The target is a DUF3846 domain-containing protein, with the sequence: MKTVKVTTDNKVSIIDVDFSDFKSIQQAIGGSFETVHTQLMADYFKNPSVIMLVDEEGLVKGLSENALGCALYGTARHGYPIVGDLIFGIVVGEDIVGPENPEAMIERLIGTFIGLKRV

The starting binder is a nanobody, numbered sequentially along its chain: EVKLVESGGGLVQPGGSLRLSCAASGRISSFSYVGWYRQTPGKQRDLVAGIFAQDLISYGDSVKGRFTISRDNTKNTVYLQMNSLKPEDTAVYYCAAGRYGVARLSEADYWGQGTQVTVSS

This is the structural model for those sequences.
């Protein structure tokens, strides 16, 4: 299944991820993952089902900030940054799937955030 | 401990230009984001333009194409070039900065006092 990956050096790409396979997600992110959802992200994508998958141990590992992740997160009261590489997912019932149109997702992100580089 | 001081606001006619400056007492390169926000009476502060982490930049929809944010790390200064100004741009403009990826206006670590921009004929 296709999704969009964003790295800590602001590179965006379409990658294949099997969202039913924990190991496939782990390879894309570089570790065990957690999901992140915010109203800011829901409003931006006009889709309340969009989530980011990020390394759940990223802060402990000292991973670099993900600028796009931080911008879409909009910070909670605790002010912790989004760190490490991230991928997007769509929640459908009990499942996570890739975006229906990952090309549209990339183009929207590049159109909003100057400094992203598609690879 | 860090102070942000805005300057460059004022009265301008529609279609005019202004350049806002934000001078920082600390090293601006040590912040994970810097940005400009604006507020009209009775409304929440809105993001006008932000530089996130390294050089990722976002603009609010209503200013895209007309405003340009930049920074000069050697002068510890953030700029907002505002062109093609409209009466709807009338607001108090605030400089803001944070050490983490904080983008929400109310949760930035440091805020300036604000500078008034008034666009009227």

All structures and outcomes below are computed predictions, and none has been confirmed by experiment.

Trial 1 examines target binding for the binder variant D55->S/A103->L, and the predicted result is a gain over the starting design. The start has no reliable placement on the target, whereas the variant settles with S55, in CDR2, hydrogen bonding to target N10 and L103, in CDR3, resting against target A76. Leucine offers more nonpolar surface than alanine, but this trial cannot divide the credit between the substitutions. The variant becomes the parent, the best design so far and the basis for the next trial.

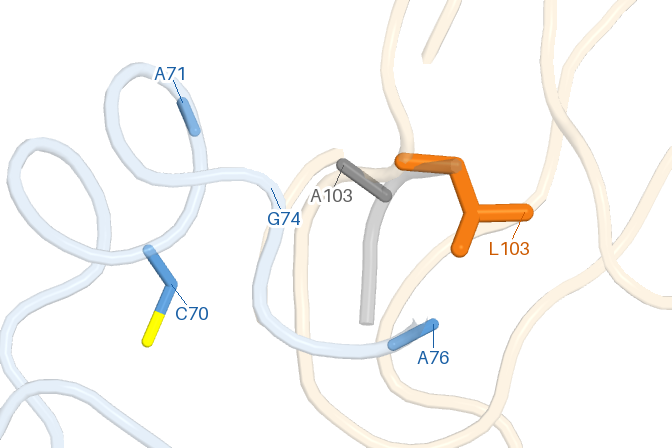
A103->L is shown with the old side chain in gray, the new one in orange, and target C70, A71, G74 and A76 in blue. Only one of the repeated predictions is pictured each time, with dashes for its possible hydrogen bonds; the text follows the consensus of the predictions, so the two can differ.

In trial 2, the binder with Y100->N is a weaker predicted hit than the parent. The CDR3 tyrosine lies against target T75 and P81, and with asparagine in its place the binder has no dependable binding position. A small polar amide probably cannot replace the broad surface of the ring. Y100 stays.

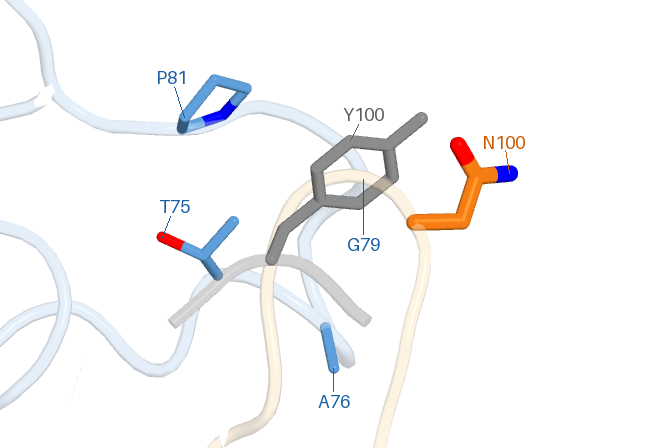
Y100->N is laid onto the parent's pose beside target T75, A76, G79 and P81.

For S32->Y/Y100->L, trial 3, the predicted binding outlook is strongly negative. In the parent, S32 in CDR1 hydrogen bonds to target E65, while Y100 meets target T75 and P81. The variant cannot be placed with confidence. Removing the ring at position 100 may be part of the cause, as in trial 2, though the bulk added at 32 could also matter. Neither substitution is kept.

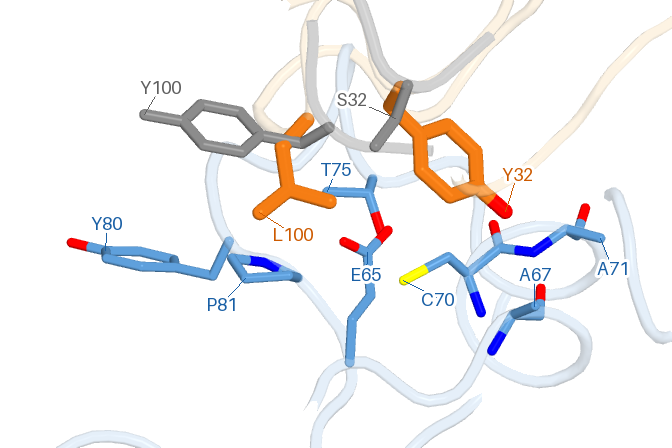
S32->Y/Y100->L is overlaid on the parent's pose near target E65, A67, T75 and P81.

Trial 4 swaps in F52->I, and the nanobody ends up a stronger predicted binder. The CDR2 phenylalanine touches target A71 and F113. Isoleucine keeps both neighbors and also reaches target A67. The patch is nonpolar, and a compact branched side chain appears to fit it better than a flat ring does. I52 is carried forward.

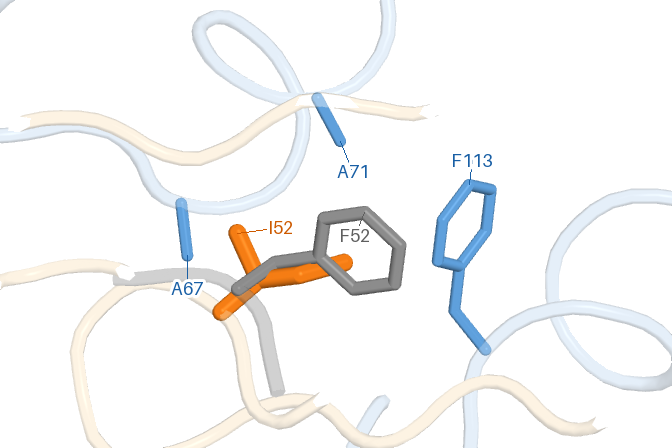
F52->I is shown with target A67, A71 and F113.

Trial 5 tests S58->I, also in CDR2, and the result is a gain in computed binding over the parent. Serine contacts target F113, whereas isoleucine lies against both T112 and F113. Its larger hydrocarbon surface plausibly suits the threonine methyl group and the aromatic ring. Elsewhere, binder Y100 picks up a contact with target G79. I58 joins the parent.

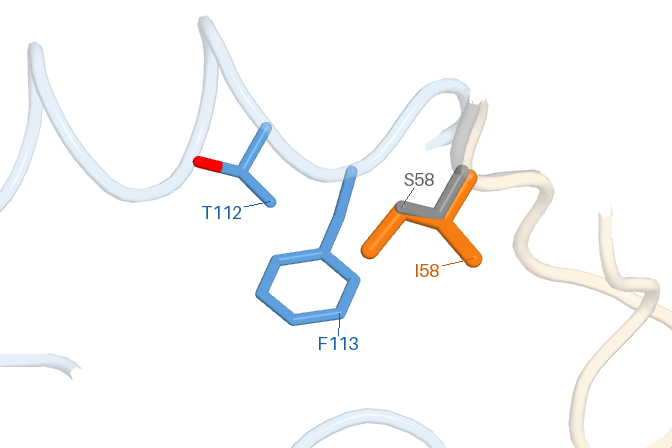
S58->I is shown with target T112 and F113.

The binder with E107->M, trial 6, is modelled as a weaker hit than the parent. The CDR3 glutamate rests on target A76, but methionine finds no lasting partner, and binder Y100 loses its contact with target G79. Added hydrophobicity seems to be of little use when the side chain has nowhere to settle. E107 is retained.

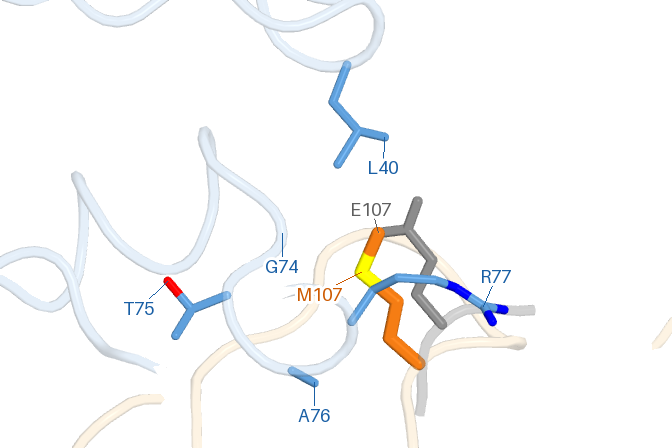
E107->M appears beside target G74, T75, A76 and R77.

For Y100->V/L103->I, trial 7, the expected binding outlook is negative. Y100 in the parent spreads over target T75, G79, Y80 and P81 and hydrogen bonds to the G79 backbone, while valine holds no stable contact. Binder L103 lies against target L40, A71 and F113, while isoleucine only grazes G74 and T75. Both replacements branch close to the backbone and may lack the reach or shape needed, although their separate costs are unknown. The parent stands.

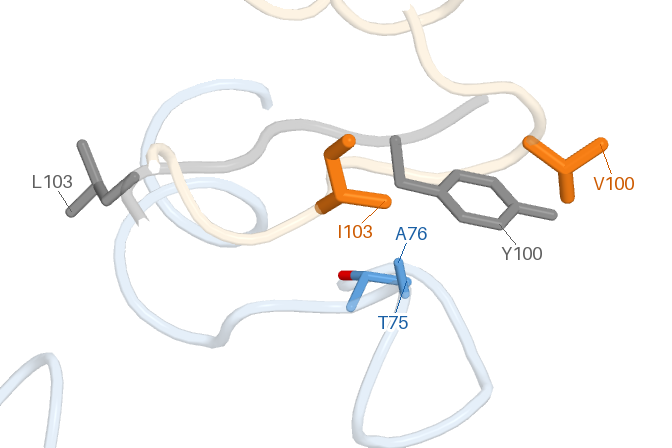
Y100->V/L103->I is shown near target T75 and A76, with the parent laid onto the variant's pose.

Swap in G101->F/R104->Y, as trial 8 does, and the design is predicted to bind more strongly. In CDR3, G101 only brushes target C70, A71, G74 and T75, whereas phenylalanine packs against A71. Binder position 104 trades a salt bridge with target D43 for tyrosine packing on D43 and Y44.

The surrounding contacts shift too. Target E65 loses its hydrogen bond to binder S32, but gains a salt bridge with binder R99 and both packing and a hydrogen bond with Y100. Binder I52 leaves target A67 and A71. The new rings may help by covering helical surface, though this trial isolates neither. Both enter the parent.

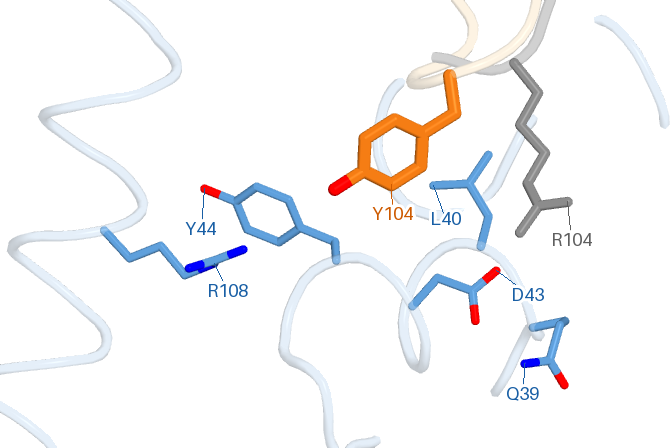
R104->Y is shown with target Q39, L40, D43, Y44 and R108.

Trial 9 examines the reversion S55->D, and the result is approximate parity with the parent in predicted binding. Serine and aspartate each hydrogen bond to target N10, so either small polar residue appears to serve. This suggests that L103 mattered more in trial 1, although the background has since changed. The parent keeps S55.

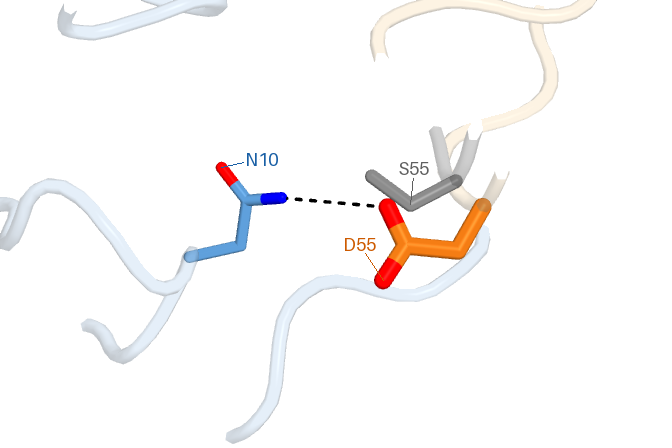
S55->D is shown beside target N10.

In trial 10, the binder with S55->D/F101->G is a weaker computed hit than the parent. D55 again preserves the hydrogen bond to target N10, but glycine only skims target C70 and A71, where the ring sat against A71. Binder V102 loses target G74 and A76, and L103 loses its backbone hydrogen bond to target A71. New contacts from binder Y100 to target P81 and from binder L103 to target F113 do not compensate. Since S55->D alone is neutral, removal of the ring is the likely cause. The pair is discarded.

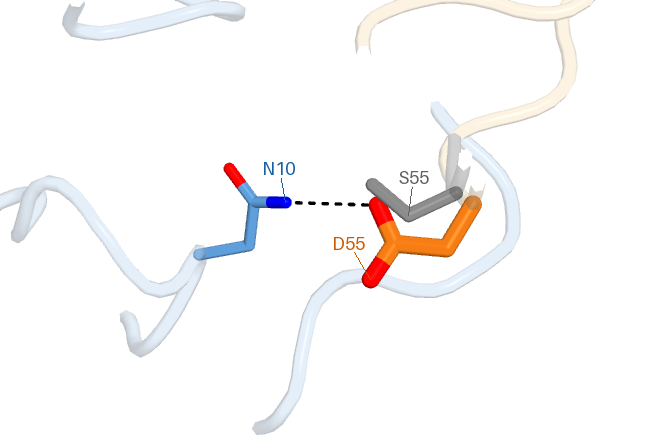
The S55->D substitution of this pair is shown with target N10.

For L56->G, trial 11, the modelled binding outlook is sharply negative. This CDR2 leucine nestles against target N10, G115 and L116, and without it no trustworthy binding arrangement emerges. Glycine removes the side chain and makes the backbone more flexible, so the loop probably loses an anchor. L56 remains.

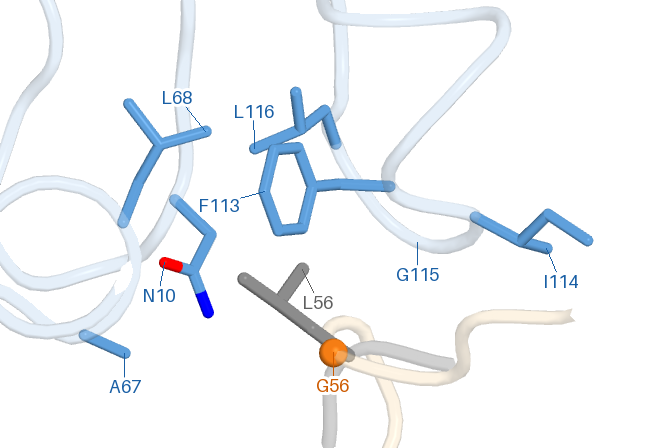
L56->G is laid onto the parent's pose among target N10, F113, G115 and L116.

Trial 12 swaps in L56->T, and the nanobody ends up a far weaker predicted binder. Threonine hydrogen bonds to target N10 and touches F113, but gives up G115 and L116, while binder S55 loses its own bond to target N10. Together with the glycine result, this suggests that the site needs leucine's nonpolar bulk, for which a polar contact is a poor exchange. The parent is unchanged.

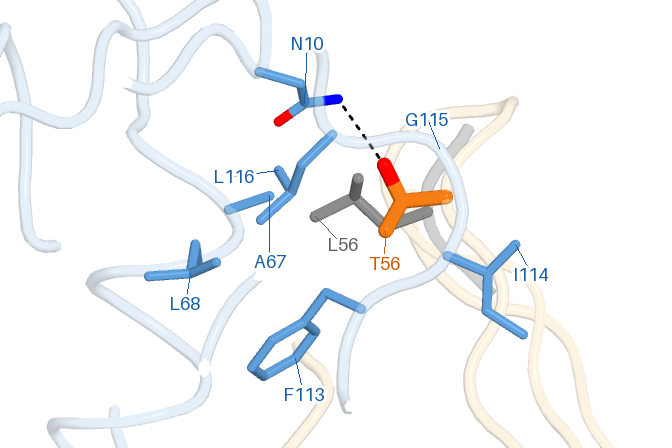
L56->T is shown among target N10, F113, G115 and L116.

Trial 13 examines L103->G, and the result is a loss of predicted binding relative to the parent. Leucine lies against target Y44, and its backbone hydrogen bonds to that of target A71. Glycine merely grazes target L40. Binder R99 and Y100 also let go of target E65, while binder I52 gains target A71 and binder A53 and L56 gain target A67. Glycine could in principle form the same backbone bond, so the leucine side chain probably helps hold CDR3 in position. L103 is kept.

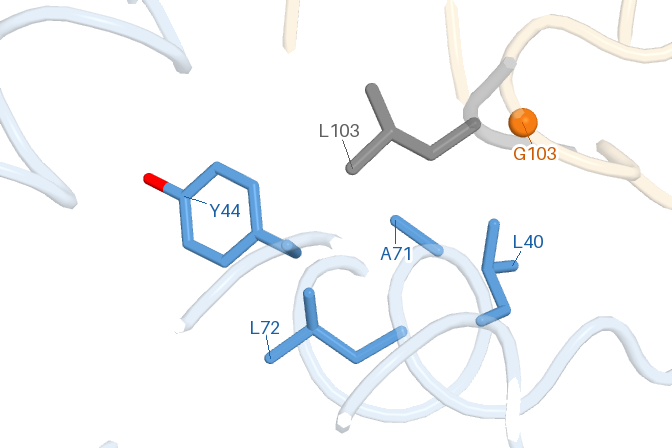
L103->G is shown with target L40, Y44, A71 and L72.

The binder with R99->F/E107->R, trial 14, is predicted to be a much weaker hit than the parent. In CDR3, R99 forms a salt bridge with target E65 and E107 forms one with target R77. Neither replacement engages the target consistently. Binder Y100 also loses target E65 and C70, while CDR2 gains the same contacts as in trial 13. Phenylalanine cannot pair with a charge, and arginine would tend to repel target R77, so either substitution could contribute. Both are dropped.

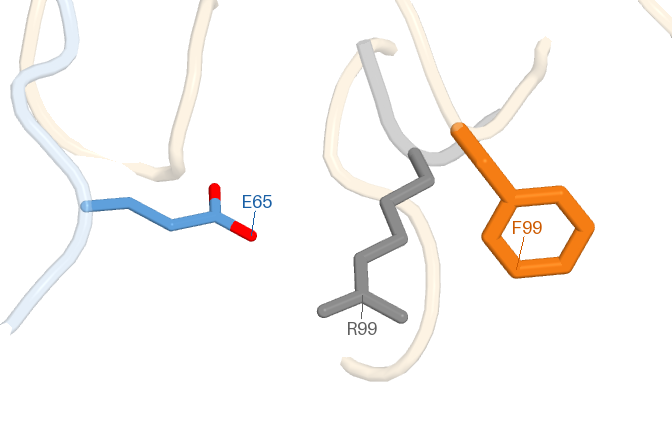
R99->F is shown beside target E65.

For I57->L/Y100->D, trial 15, the computed binding outlook is negative. In CDR2, leucine preserves the backbone hydrogen bond to target I114 and adds packing there. Y100 covers target E65, C70, T75 and A76, but aspartate keeps only T75, bonding to its backbone. Binder R99 loses target E65 and binder V102 loses target G74 and A76, as CDR2 again picks up target A67 and A71. A short acid near target E65 is the likelier liability, but the substitutions are not tested separately. Neither is adopted.

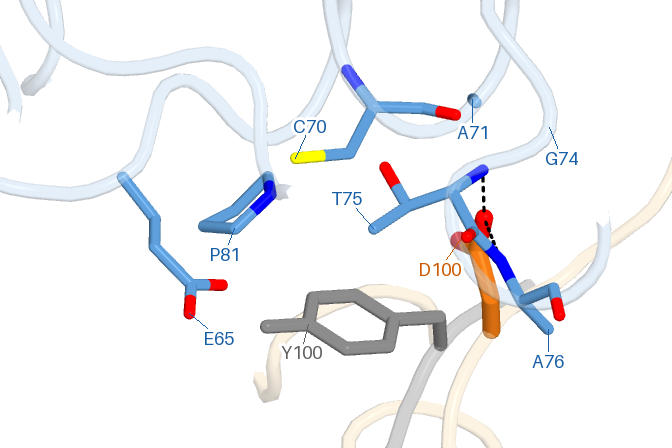
Y100->D is shown with target E65, C70, T75 and A76.

Swap in L56->H/Y100->Q for trial 16, and the design is expected to bind far more weakly. The parent's L56 contacts target N10, G115 and L116, and its Y100 contacts target E65, C70, T75 and A76. The variant has no convincing placement, so there are no new contacts to interpret. Both substitutions put more polar side chains at packing positions already found to be sensitive, and both may play a part. The parent is retained.

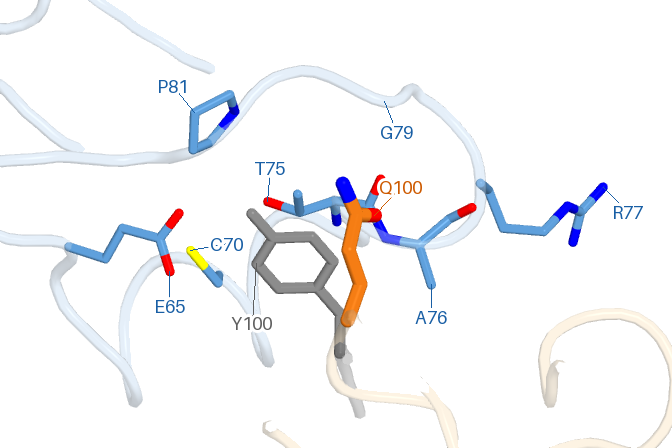
Y100->Q is overlaid on the parent's pose near target E65, C70, T75 and A76.

Trial 17 tests F101->G alone, and the result is a loss in modelled binding relative to the parent. Packing on target A71 gives way to glancing contact with C70, G74 and T75. Binder R99 and Y100 release target E65, and the extra CDR2 contacts with target A67 and A71 once more fail to make up the difference. This isolates a contribution from F101, which may brace the loop as well as cover the helix. F101 stays.

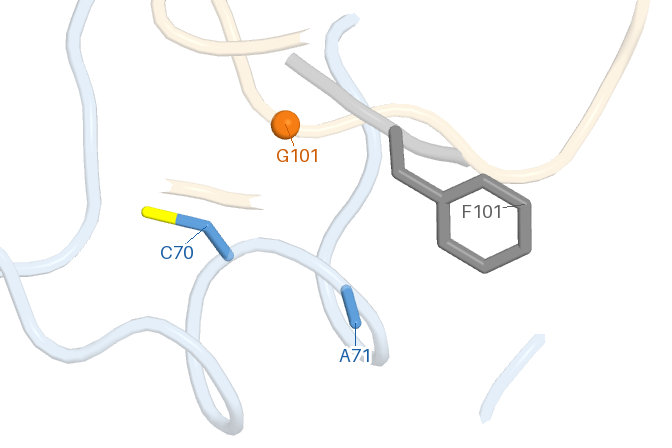
F101->G is shown with target C70 and A71.

In trial 18, the binder with Y59->V is a weaker predicted hit than the parent. The CDR2 tyrosine leans on target I114, which valine scarcely reaches. Valine is nonpolar but probably too short for this contact. Y59 is kept.

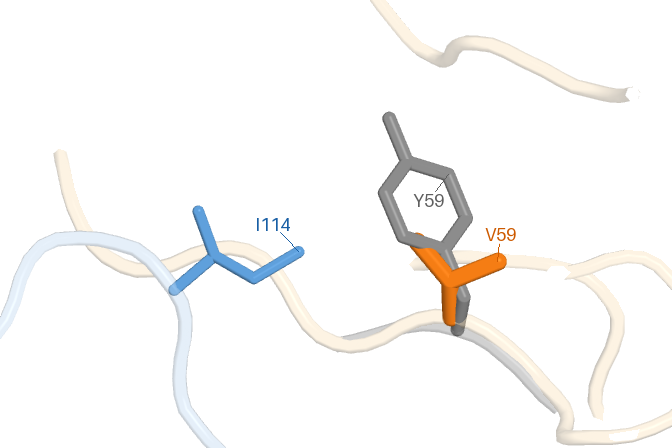
Y59->V is shown beside target I114.

The best design overall is the parent established in trial 8, carrying F52->I/D55->S/S58->I/G101->F/A103->L/R104->Y. It is predicted to bind far better than the start, with a confidently modelled interface. Its sequence is: EVKLVESGGGLVQPGGSLRLSCAASGRISSFSYVGWYRQTPGKQRDLVAGIIAQSLIIYGDSVKGRFTISRDNTKNTVYLQMNSLKPEDTAVYYCAAGRYFVLYLSEADYWGQGTQVTVSS

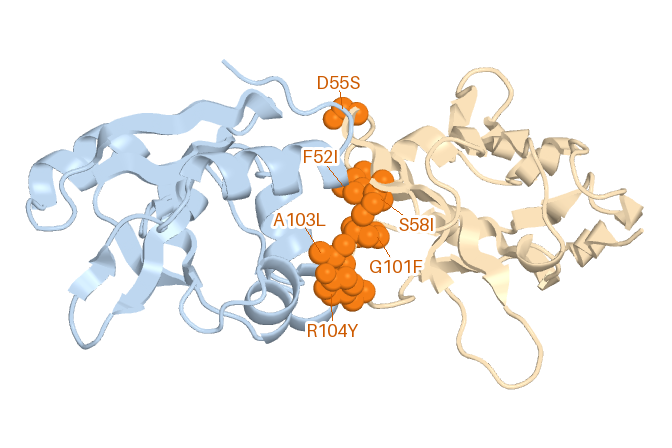
The final complex is shown with the target in pale blue, the binder in pale orange, and side chains that differ from the start as orange spheres.

The predictions favor a binder that grips this target with both CDR2 and CDR3. In CDR2, they favor nonpolar side chains along target residues 112 to 116: isoleucine at 52 and 58, tyrosine at 59, and especially leucine at 56. Binder position 55 accepts serine or aspartate as a partner for target N10. Binder I57 and framework K64 add hydrogen bonds to the target backbone at I114 and G111, respectively.

In CDR3, they favor tyrosine at 100 for packing and hydrogen bonding to target E65, phenylalanine at 101 against target A71, and leucine at 103 against target Y44. Binder Y104 covers target D43 and Y44, although its individual value is untested. Complementary charges flank these residues, with binder R99 facing target E65 and binder E107 facing target R77.

The changes to avoid, by these predictions, are small or polar residues at binder positions 56 and 100, glycine at 101 or 103, a short side chain at 59, and removal of the flanking charges. Extra CDR2 contacts with target A67 and A71 do not appear to be worth the loss of CDR3's hold on target E65.